# Mutations in an antibody Fv directed at a barstar domain-containing protein

The binder covered a largely helical surface of its target, a barstar (barnase inhibitor) domain-containing protein, where acidic side chains lay among aromatic and aliphatic ones. All structures were predicted, and the binding outcomes were computed from them rather than measured.

Target sequence: MKNKIHYILKQNIDEILSSEDFVILFDGKKIRNKNELFSFLEETMDLPDSDNWSSLIDWLTDLSWLKADKYAFVFDNYNSFLADDFVSKELFLEILKEDVLPWWENDAKKYVVGGVAKSFQVYIIKND

Starting Fv: VH: EVQLVQSGAEVKKPGASVKVSCKASGYTRTHYDMHWVRQAPGQGLEWIGYIFPVDGYTTYARKFQGRVTMTADTSTSTVYMELSSLRSEDTAVYYCARSLPGKHSGFAYWGQGTLVTVSS VL: DVQVTQSPSSLSASVGDRVTITCRSSQSLLRSAGINVLSWYLHKPGKAPQLLIYEASTRASGVPDRFSGSGSGTDFTLTISSLQPEDFATYYCQQRLSDPITFGQGTKVEIK

Predicted complex (target, then binder):
Amino acid sequence: MKNKIHYILKQNIDEILSSEDFVILFDGKKIRNKNELFSFLEETMDLPDSDNWSSLIDWLTDLSWLKADKYAFVFDNYNSFLADDFVSKELFLEILKEDVLPWWENDAKKYVVGGVAKSFQVYIIKND
Amino acid sequence: EVQLVQSGAEVKKPGASVKVSCKASGYTRTHYDMHWVRQAPGQGLEWIGYIFPVDGYTTYARKFQGRVTMTADTSTSTVYMELSSLRSEDTAVYYCARSLPGKHSGFAYWGQGTLVTVSS
Amino acid sequence: DVQVTQSPSSLSASVGDRVTITCRSSQSLLRSAGINVLSWYLHKPGKAPQLLIYEASTRASGVPDRFSGSGSGTDFTLTISSLQPEDFATYYCQQRLSDPITFGQGTKVEIK
Repeated sequence: MKNKIHYILKQNIDEILSSEDFVILFDGKKIRNKNELFSFLEETMDLPDSDNWSSLIDWLTDLSWLKADKYAFVFDNYNSFLADDFVSKELFLEILKEDVLPWWENDAKKYVVGGVAKSFQVYIIKND
Repeated sequence: EVQLVQSGAEVKKPGASVKVSCKASGYTRTHYDMHWVRQAPGQGLEWIGYIFPVDGYTTYARKFQGRVTMTADTSTSTVYMELSSLRSEDTAVYYCARSLPGKHSGFAYWGQGTLVTVSS
Repeated sequence: DVQVTQSPSSLSASVGDRVTITCRSSQSLLRSAGINVLSWYLHKPGKAPQLLIYEASTRASGVPDRFSGSGSGTDFTLTISSLQPEDFATYYCQQRLSDPITFGQGTKVEIK
């Protein structure tokens, strides 16, 4: 199963997601900078208090407290997402693409004794 | 392969500062921590702290807080560890190290070490 | 802080001997995903430390199969099934459950 970043139309999201997905909906209009992103993730994922990218990578490659096998990050209003903090926007997407998605697709099975792959998908909703 | 190459040995007087560099070469993932570990003569390995080069975030062991500063120059793939207010017990070999993916994978890559000698 | 303690502090052995070194943690190193965040290193004078084992039991690339790690939670063991001349070194365990990262005090293995 390939984990990747998808660009989709808003009307298609319900047919793509299942009841088994742990879904995080990012409203780009409400998340303007790095601090707001970390606060959002702490609230929505019970992410331990984290104020740096290294810790975020560590937690997103762990996920053991959530007990789900399928994850979906869904971005609505993506043009507004981290609009006040372009460096953080680019870095967060790079972290998802280069660290988090490959980890759950293949690397967890390779490096973790008893590790399992997880479905982890990123959906960016195009402007409608 | 990933290689970590450190700056050469240093001799310092008590009260001085030392700055050790660690240059990474070879293919690397862009989002990783660089750790610093030291070994004093006759002693074990001691973790000093780490830096995340992309944004400069650092965490230091409590023993070194206030005396250590880690910085990075991503354009040259180099990190630095500066230790100030040197004492004779800071005489040690200082290593930079980094892990494979995730913090649970241990330190797979190490620099060759830099001997720092603090003597009057 | 999480502390790890090794036993013995030193030992003497002959080539071909089976050697065991233990590491005990002040807190469980078992993450809920079944990962024990404990590593073992070999360190020789004048050389950088070498990763032998990570996640308690996974051998690092290029490490001979005479090295094995076992244990879970708070108690861990490094085993060298048949000691070779190049295995004379100091061995360290390391926890990575939380910062500060800590190493055991070391176990010096001397060849008789």

Numbering is sequential along each chain and follows no antibody scheme. Binder residues are marked VH or VL, and unmarked residues belong to the target.

Trial 1. VH D33A and VH Y57P were made in the starting design, and predicted affinity for the target decreased sharply. VH Asp33, in CDR-H1, had hydrogen-bonded to the target's Ser54, while VH Tyr57, in CDR-H2, had lain against Asn52 and hydrogen-bonded to it. The variant could not be placed reliably, so its contacts were unknown. Neither new side chain can form a hydrogen bond, and proline also restricts the backbone, so either mutation may have loosened the hold on this stretch.

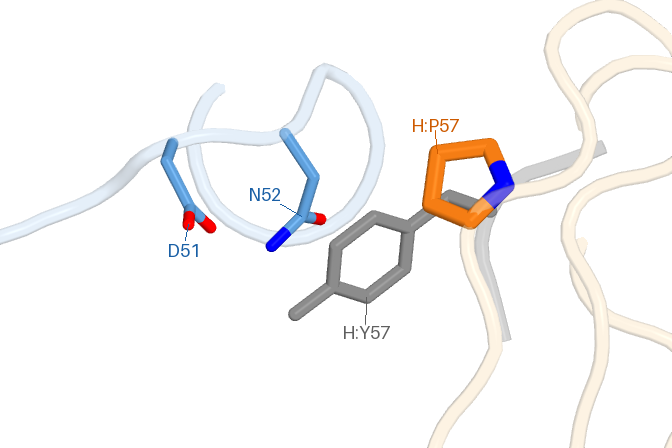
VH Y57P near target Asp51 and Asn52, with the variant laid onto the earlier pose (old side chain gray, new side chain orange, target residues blue). Here and below, any dashes link polar atoms that lie close in one sampled model; the description keeps to bonds found in a majority of the models.

Trial 2. Relative to the starting design, VH D55Y with VL A33L was predicted to strongly disfavor complex formation. VH Asp55, in CDR-H2, had formed a salt bridge with Lys34 and rested on Trp53, whereas VL Ala33, in CDR-L1, had only grazed Ser64. No dependable pose emerged for the variant. Tyrosine lacks the charge needed to pair with lysine, a plausible cause, although the bulkier leucine may also have contributed.

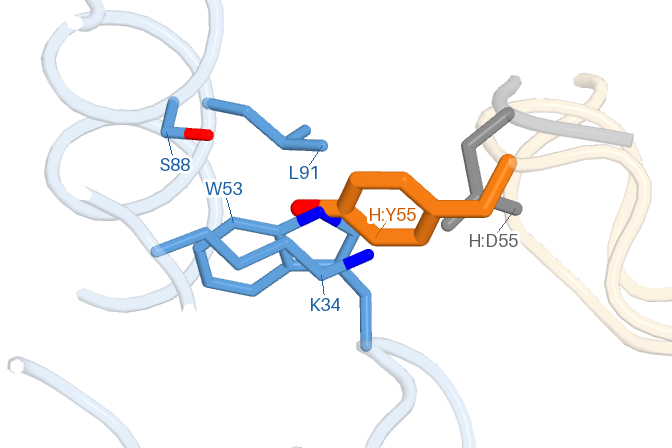
VH D55Y near target Lys34, Trp53, Ser88 and Leu91, with the variant laid onto the earlier pose.

Trial 3. The binder carrying VH R29V and VH Y57W underperformed the starting design in predicted binding. VH Arg29, in CDR-H1, had made a salt bridge with Asp107 and a hydrogen bond to the backbone of Glu98, neither of which a valine side chain can supply. Tryptophan at VH position 57 may also have fitted Asn52 less well than tyrosine. The variant's placement was too uncertain to check either explanation.

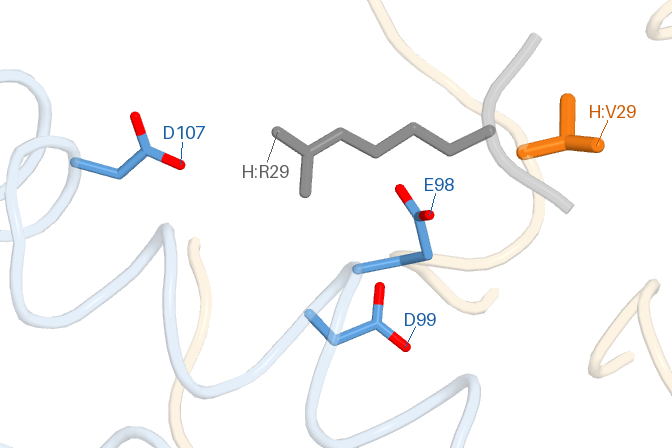
VH R29V with target Glu98, Asp99 and Asp107.

Trial 4. When mutated by VH F52D and VL I35L, the binder was expected to bind far less strongly than the starting design. VH Phe52, in CDR-H2, had packed against Trp53, Ser54 and Ile57, and VL Ile35, in CDR-L1, against Val112. The new contacts could not be established. Exchanging an aromatic ring for a carboxylate on a partly nonpolar patch was the more drastic change, but its effect was not separated from that of the leucine. The starting design remained the best so far.

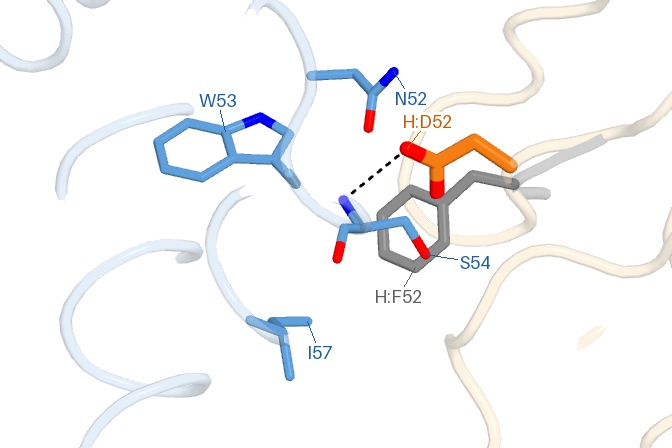
VH F52D with target Asn52, Trp53, Ser54 and Ile57.

Trial 5. Once VH S105R and VH A108D were in CDR-H3, computed affinity was much higher, and both mutations were carried forward. Neither original residue had contacted the target consistently. Afterwards VH Arg105 only brushed Asp107, and VH Asp108 still had no stable partner there. The pose shifted, however: VH Arg29 gained a salt bridge with Asp99 and VH Lys103 a backbone hydrogen bond to Asp58, while VH Phe52 lost its packing against Ile57. The benefit may therefore have been indirect, arising from how the loops sat on the acidic surface.

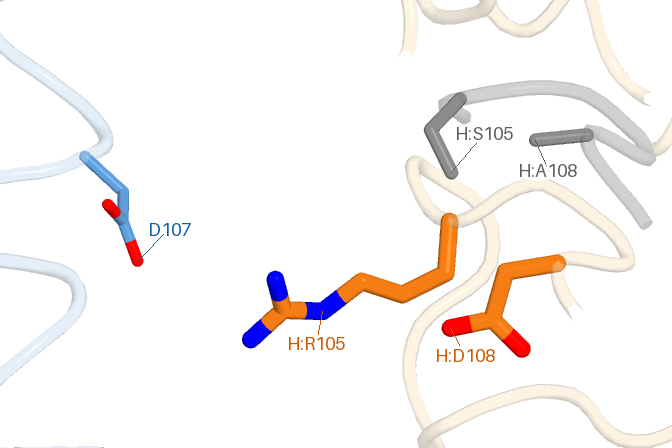
VH S105R and VH A108D with target Asp107.

Trial 6. By the model's reckoning, the variant with VL R31K and VL T58M was a weaker binder than the best design so far. VL Arg31, in CDR-L1, had formed salt bridges with Asp58 and Asp62, but in the shifted pose lysine scarcely reached either. In CDR-L2, VL Met58 lay against Tyr111 as threonine had. This suggested that positive charge alone was insufficient at VL position 31, where arginine's broad guanidinium group could span neighboring carboxylates.

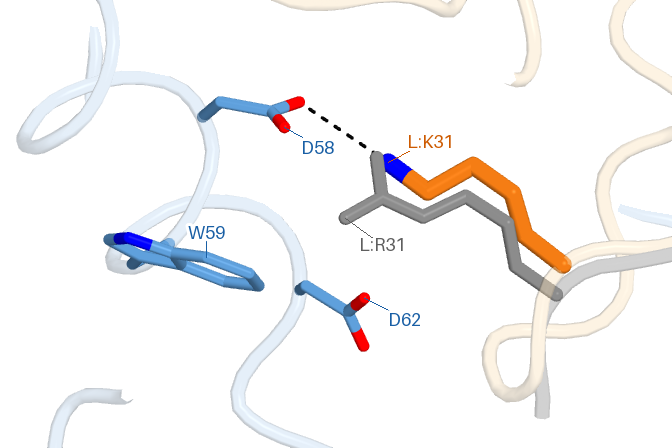
VL R31K with target Asp58, Trp59 and Asp62.

Trial 7. With VH P101E and VL R31S, modelled affinity fell far below that of the best design so far. VH Pro101, in CDR-H3, had packed against Ile57, whereas glutamate met Trp103 in an altered pose. VL Ser31 kept neither salt bridge to Asp58 and Asp62. Among other changes, VH Phe52 regained Ile57, but VH Asp55 lost its pairing with Lys34, and VH Asp33 came close to the like-charged Asp58. Adding an acid while removing a base probably suited this acidic surface poorly.

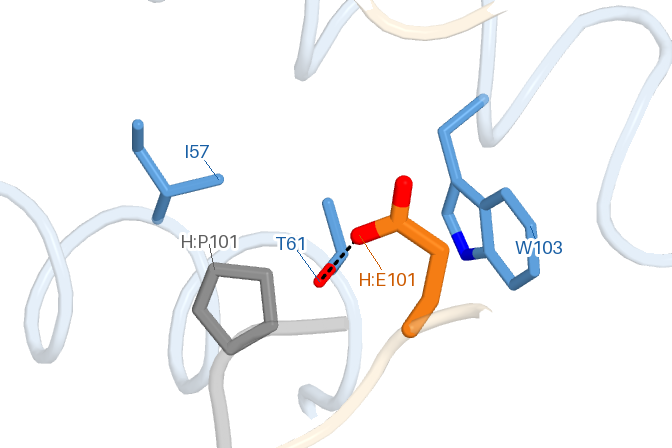
VH P101E near target Ile57, Thr61 and Trp103, with the old binder laid onto the new pose.

Trial 8. Relative to the best design so far, VH Y57H with VH G102P was predicted to strongly favor complex formation, and both were kept. Histidine packed against Asn52 as tyrosine had. In CDR-H3, VH Gly102 had made only glancing contact with Asp58, whereas proline rested on Trp103. VH Phe52 recovered its packing against Ile57 and VH Arg105 settled against Tyr111, while VH His104 lost its packing against Trp103. Proline may have stiffened the loop while offering a nonpolar ring to the indole, although it was not tested alone.

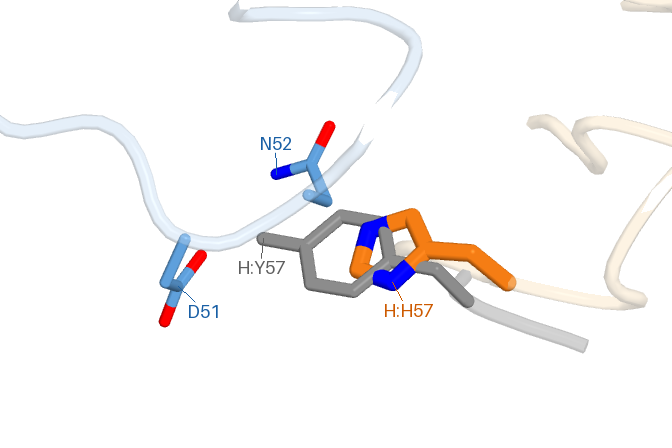
VH Y57H with target Asp51 and Asn52.

Trial 9. The binder carrying VH H31R and VL E55F underperformed the best design so far in computed binding. VH His31, in CDR-H1, had nestled against Ile57, Leu91 and Ile95 and hydrogen-bonded to Glu94 and Asp99. Arginine kept the packing and formed salt bridges with Glu94, Glu98 and Asp99. In CDR-L2, VL Phe55 replaced glutamate's marginal contacts with packing against Trp103, Tyr111 and Val112. These apparent gains did not explain the result. Losses elsewhere may have outweighed them, including the VH Lys103 backbone bond to Asp58 and the packing of VH Arg105 against Tyr111.

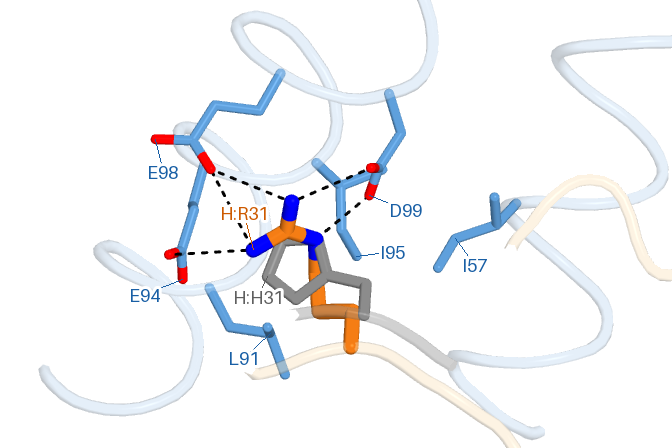
VH H31R with target Ile57, Leu91, Glu94, Ile95, Glu98 and Asp99.

Trial 10. When mutated by VH K103R and VL S32G, the binder was expected to bind less strongly than the best design so far. Arginine preserved lysine's packing and backbone hydrogen bond with Asp58 and added a salt bridge to it. In CDR-L1, glycine gave up the hydrogen bond from VL Ser32 to Ser64. Although some contacts formed elsewhere, VH His31 lost its bond to Glu94, and VH Phe52 its packing against Ser54 and Ile57. Removing the serine hydroxyl and making the loop more flexible may have cost more than the salt bridge returned.

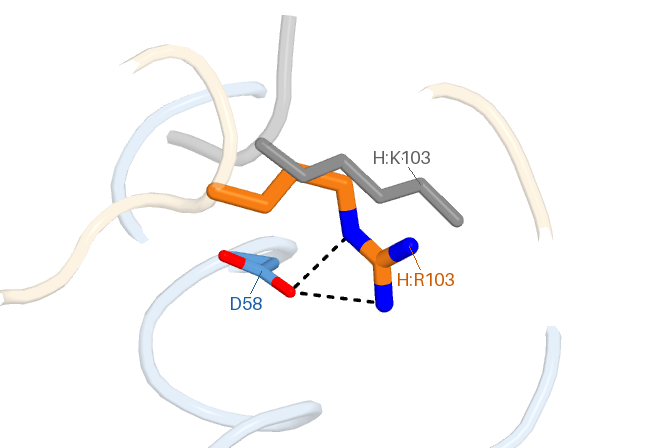
VH K103R with target Asp58.

Trial 11. Once VH P101R and VL E55F were in the sequence, predicted affinity was much lower than for the best design so far. Arginine retained proline's contact with Ile57 and also reached Asp99, while VL Phe55 only skimmed Tyr111, as glutamate had. VH His31 lost its bond to Glu94, and VH Arg105 its packing against Trp103 and Tyr111. Variants with either charge at VH position 101 had now fared badly, suggesting that proline's shape mattered, though each carried a second mutation.

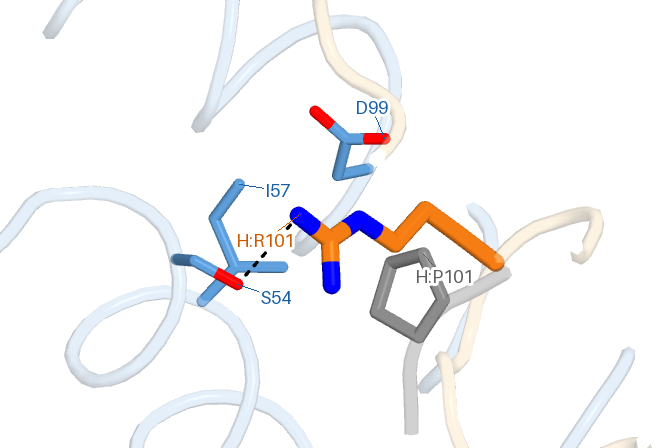
VH P101R with target Ser54, Ile57 and Asp99.

Trial 12. By the model's reckoning, the variant with VH H57Y and VL A33E was about as good a binder as the best design so far, and it was not adopted. The restored tyrosine lay against Asn52, like histidine. VL Ala33 had made a backbone hydrogen bond to Ser64; glutamate bonded to and packed against that residue but approached Asp62, where repulsion may have offset any gain. The tolerated reversion hinted that VH Pro102 had mattered more than VH His57 in trial 8.

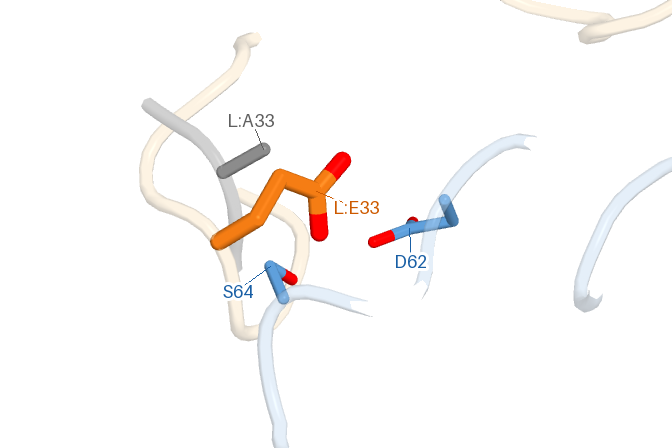
VL A33E with target Asp62 and Ser64.

Trial 13. With VH K103R and VL A33E, predicted affinity was roughly maintained, and the best design so far was retained. Arginine reproduced lysine's packing and backbone hydrogen bond with Asp58, consistent with a bond that needs no particular side chain. VL Glu33 traded alanine's bond to Ser64 for a salt bridge with Lys67. The result pointed toward VL S32G as the likelier liability in trial 10, without isolating it.

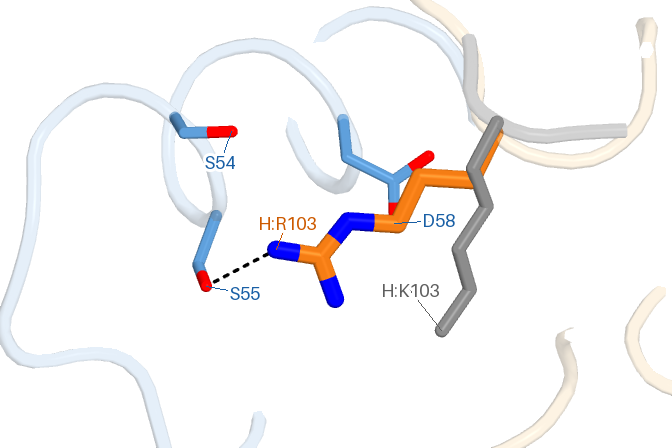
VH K103R with target Ser54, Ser55 and Asp58.

Trial 14. Relative to the best design so far, VH Y50K with VL Y54F seemed to leave modelled complex formation unaffected, and neither was kept. VH Tyr50, in CDR-H2, had lightly touched Asn52 and Ser54, and lysine made no lasting contact. At VL framework position 54, both tyrosine and phenylalanine only grazed Tyr111. Both positions were probably too peripheral for these mutations to matter.

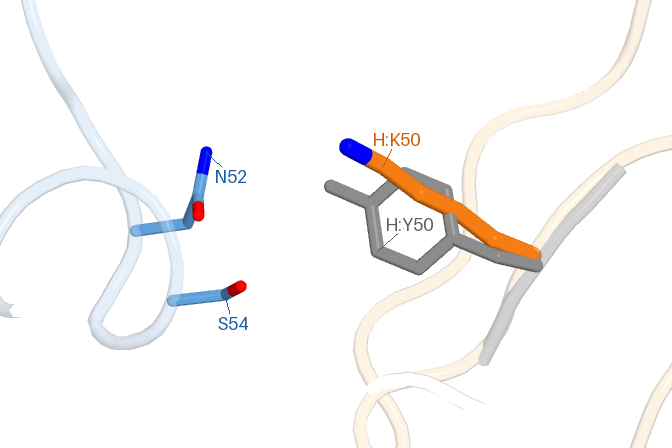
VH Y50K with target Asn52 and Ser54.

The best design overall came from trial 8 and carried VH Y57H, G102P, S105R and A108D, with VL unchanged. It was predicted to bind far better than the starting design, and its interface was modelled with confidence.

Final Fv: VH: EVQLVQSGAEVKKPGASVKVSCKASGYTRTHYDMHWVRQAPGQGLEWIGYIFPVDGHTTYARKFQGRVTMTADTSTSTVYMELSSLRSEDTAVYYCARSLPPKHRGFDYWGQGTLVTVSS VL: DVQVTQSPSSLSASVGDRVTITCRSSQSLLRSAGINVLSWYLHKPGKAPQLLIYEASTRASGVPDRFSGSGSGTDFTLTISSLQPEDFATYYCQQRLSDPITFGQGTKVEIK

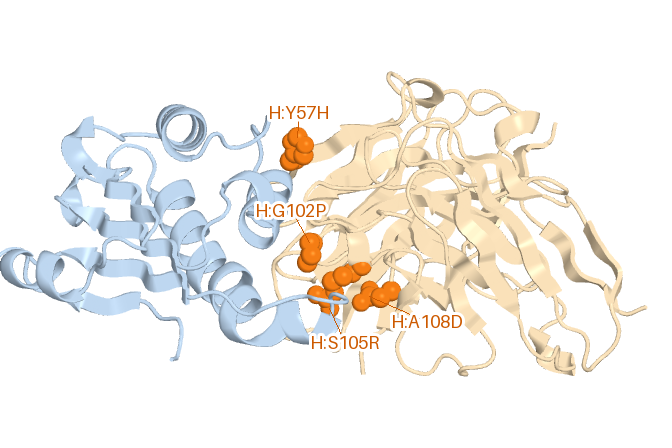
The whole final complex, with the target pale blue, the binder pale orange and the side chains that differ from the start as orange spheres.

Overall, the predictions favored rings and nonpolar side chains on the target's hydrophobic patches: VH Phe52 on Trp53 and Ile57, VH Pro101 on Ile57, VH Pro102 on Trp103, VH Val54 on Leu91 and VL Ile35 on Val112. The long side chain of VH Arg105 lay against Trp103 and Tyr111, and VH His31 combined packing with hydrogen bonds to Glu94 and Asp99. Charge was favored where it had a specific partner, with VL Arg31 at Asp58 and Asp62, VH Arg29 at Asp99 and VH Asp55 at Lys34. Short polar side chains, VH Asp33 and VL Ser32, bonded to Ser54 and Ser64 respectively, while the backbone at VH position 103 held Asp58 with either lysine or arginine.

Because mutations came in pairs, the evidence for any single position remained an inference. With that limit, the predictions argued against shortening VL Arg31, placing a charge at VH position 52 or 101, removing established polar partners, or adding larger side chains whose new contacts came at the expense of those made by CDR-H3.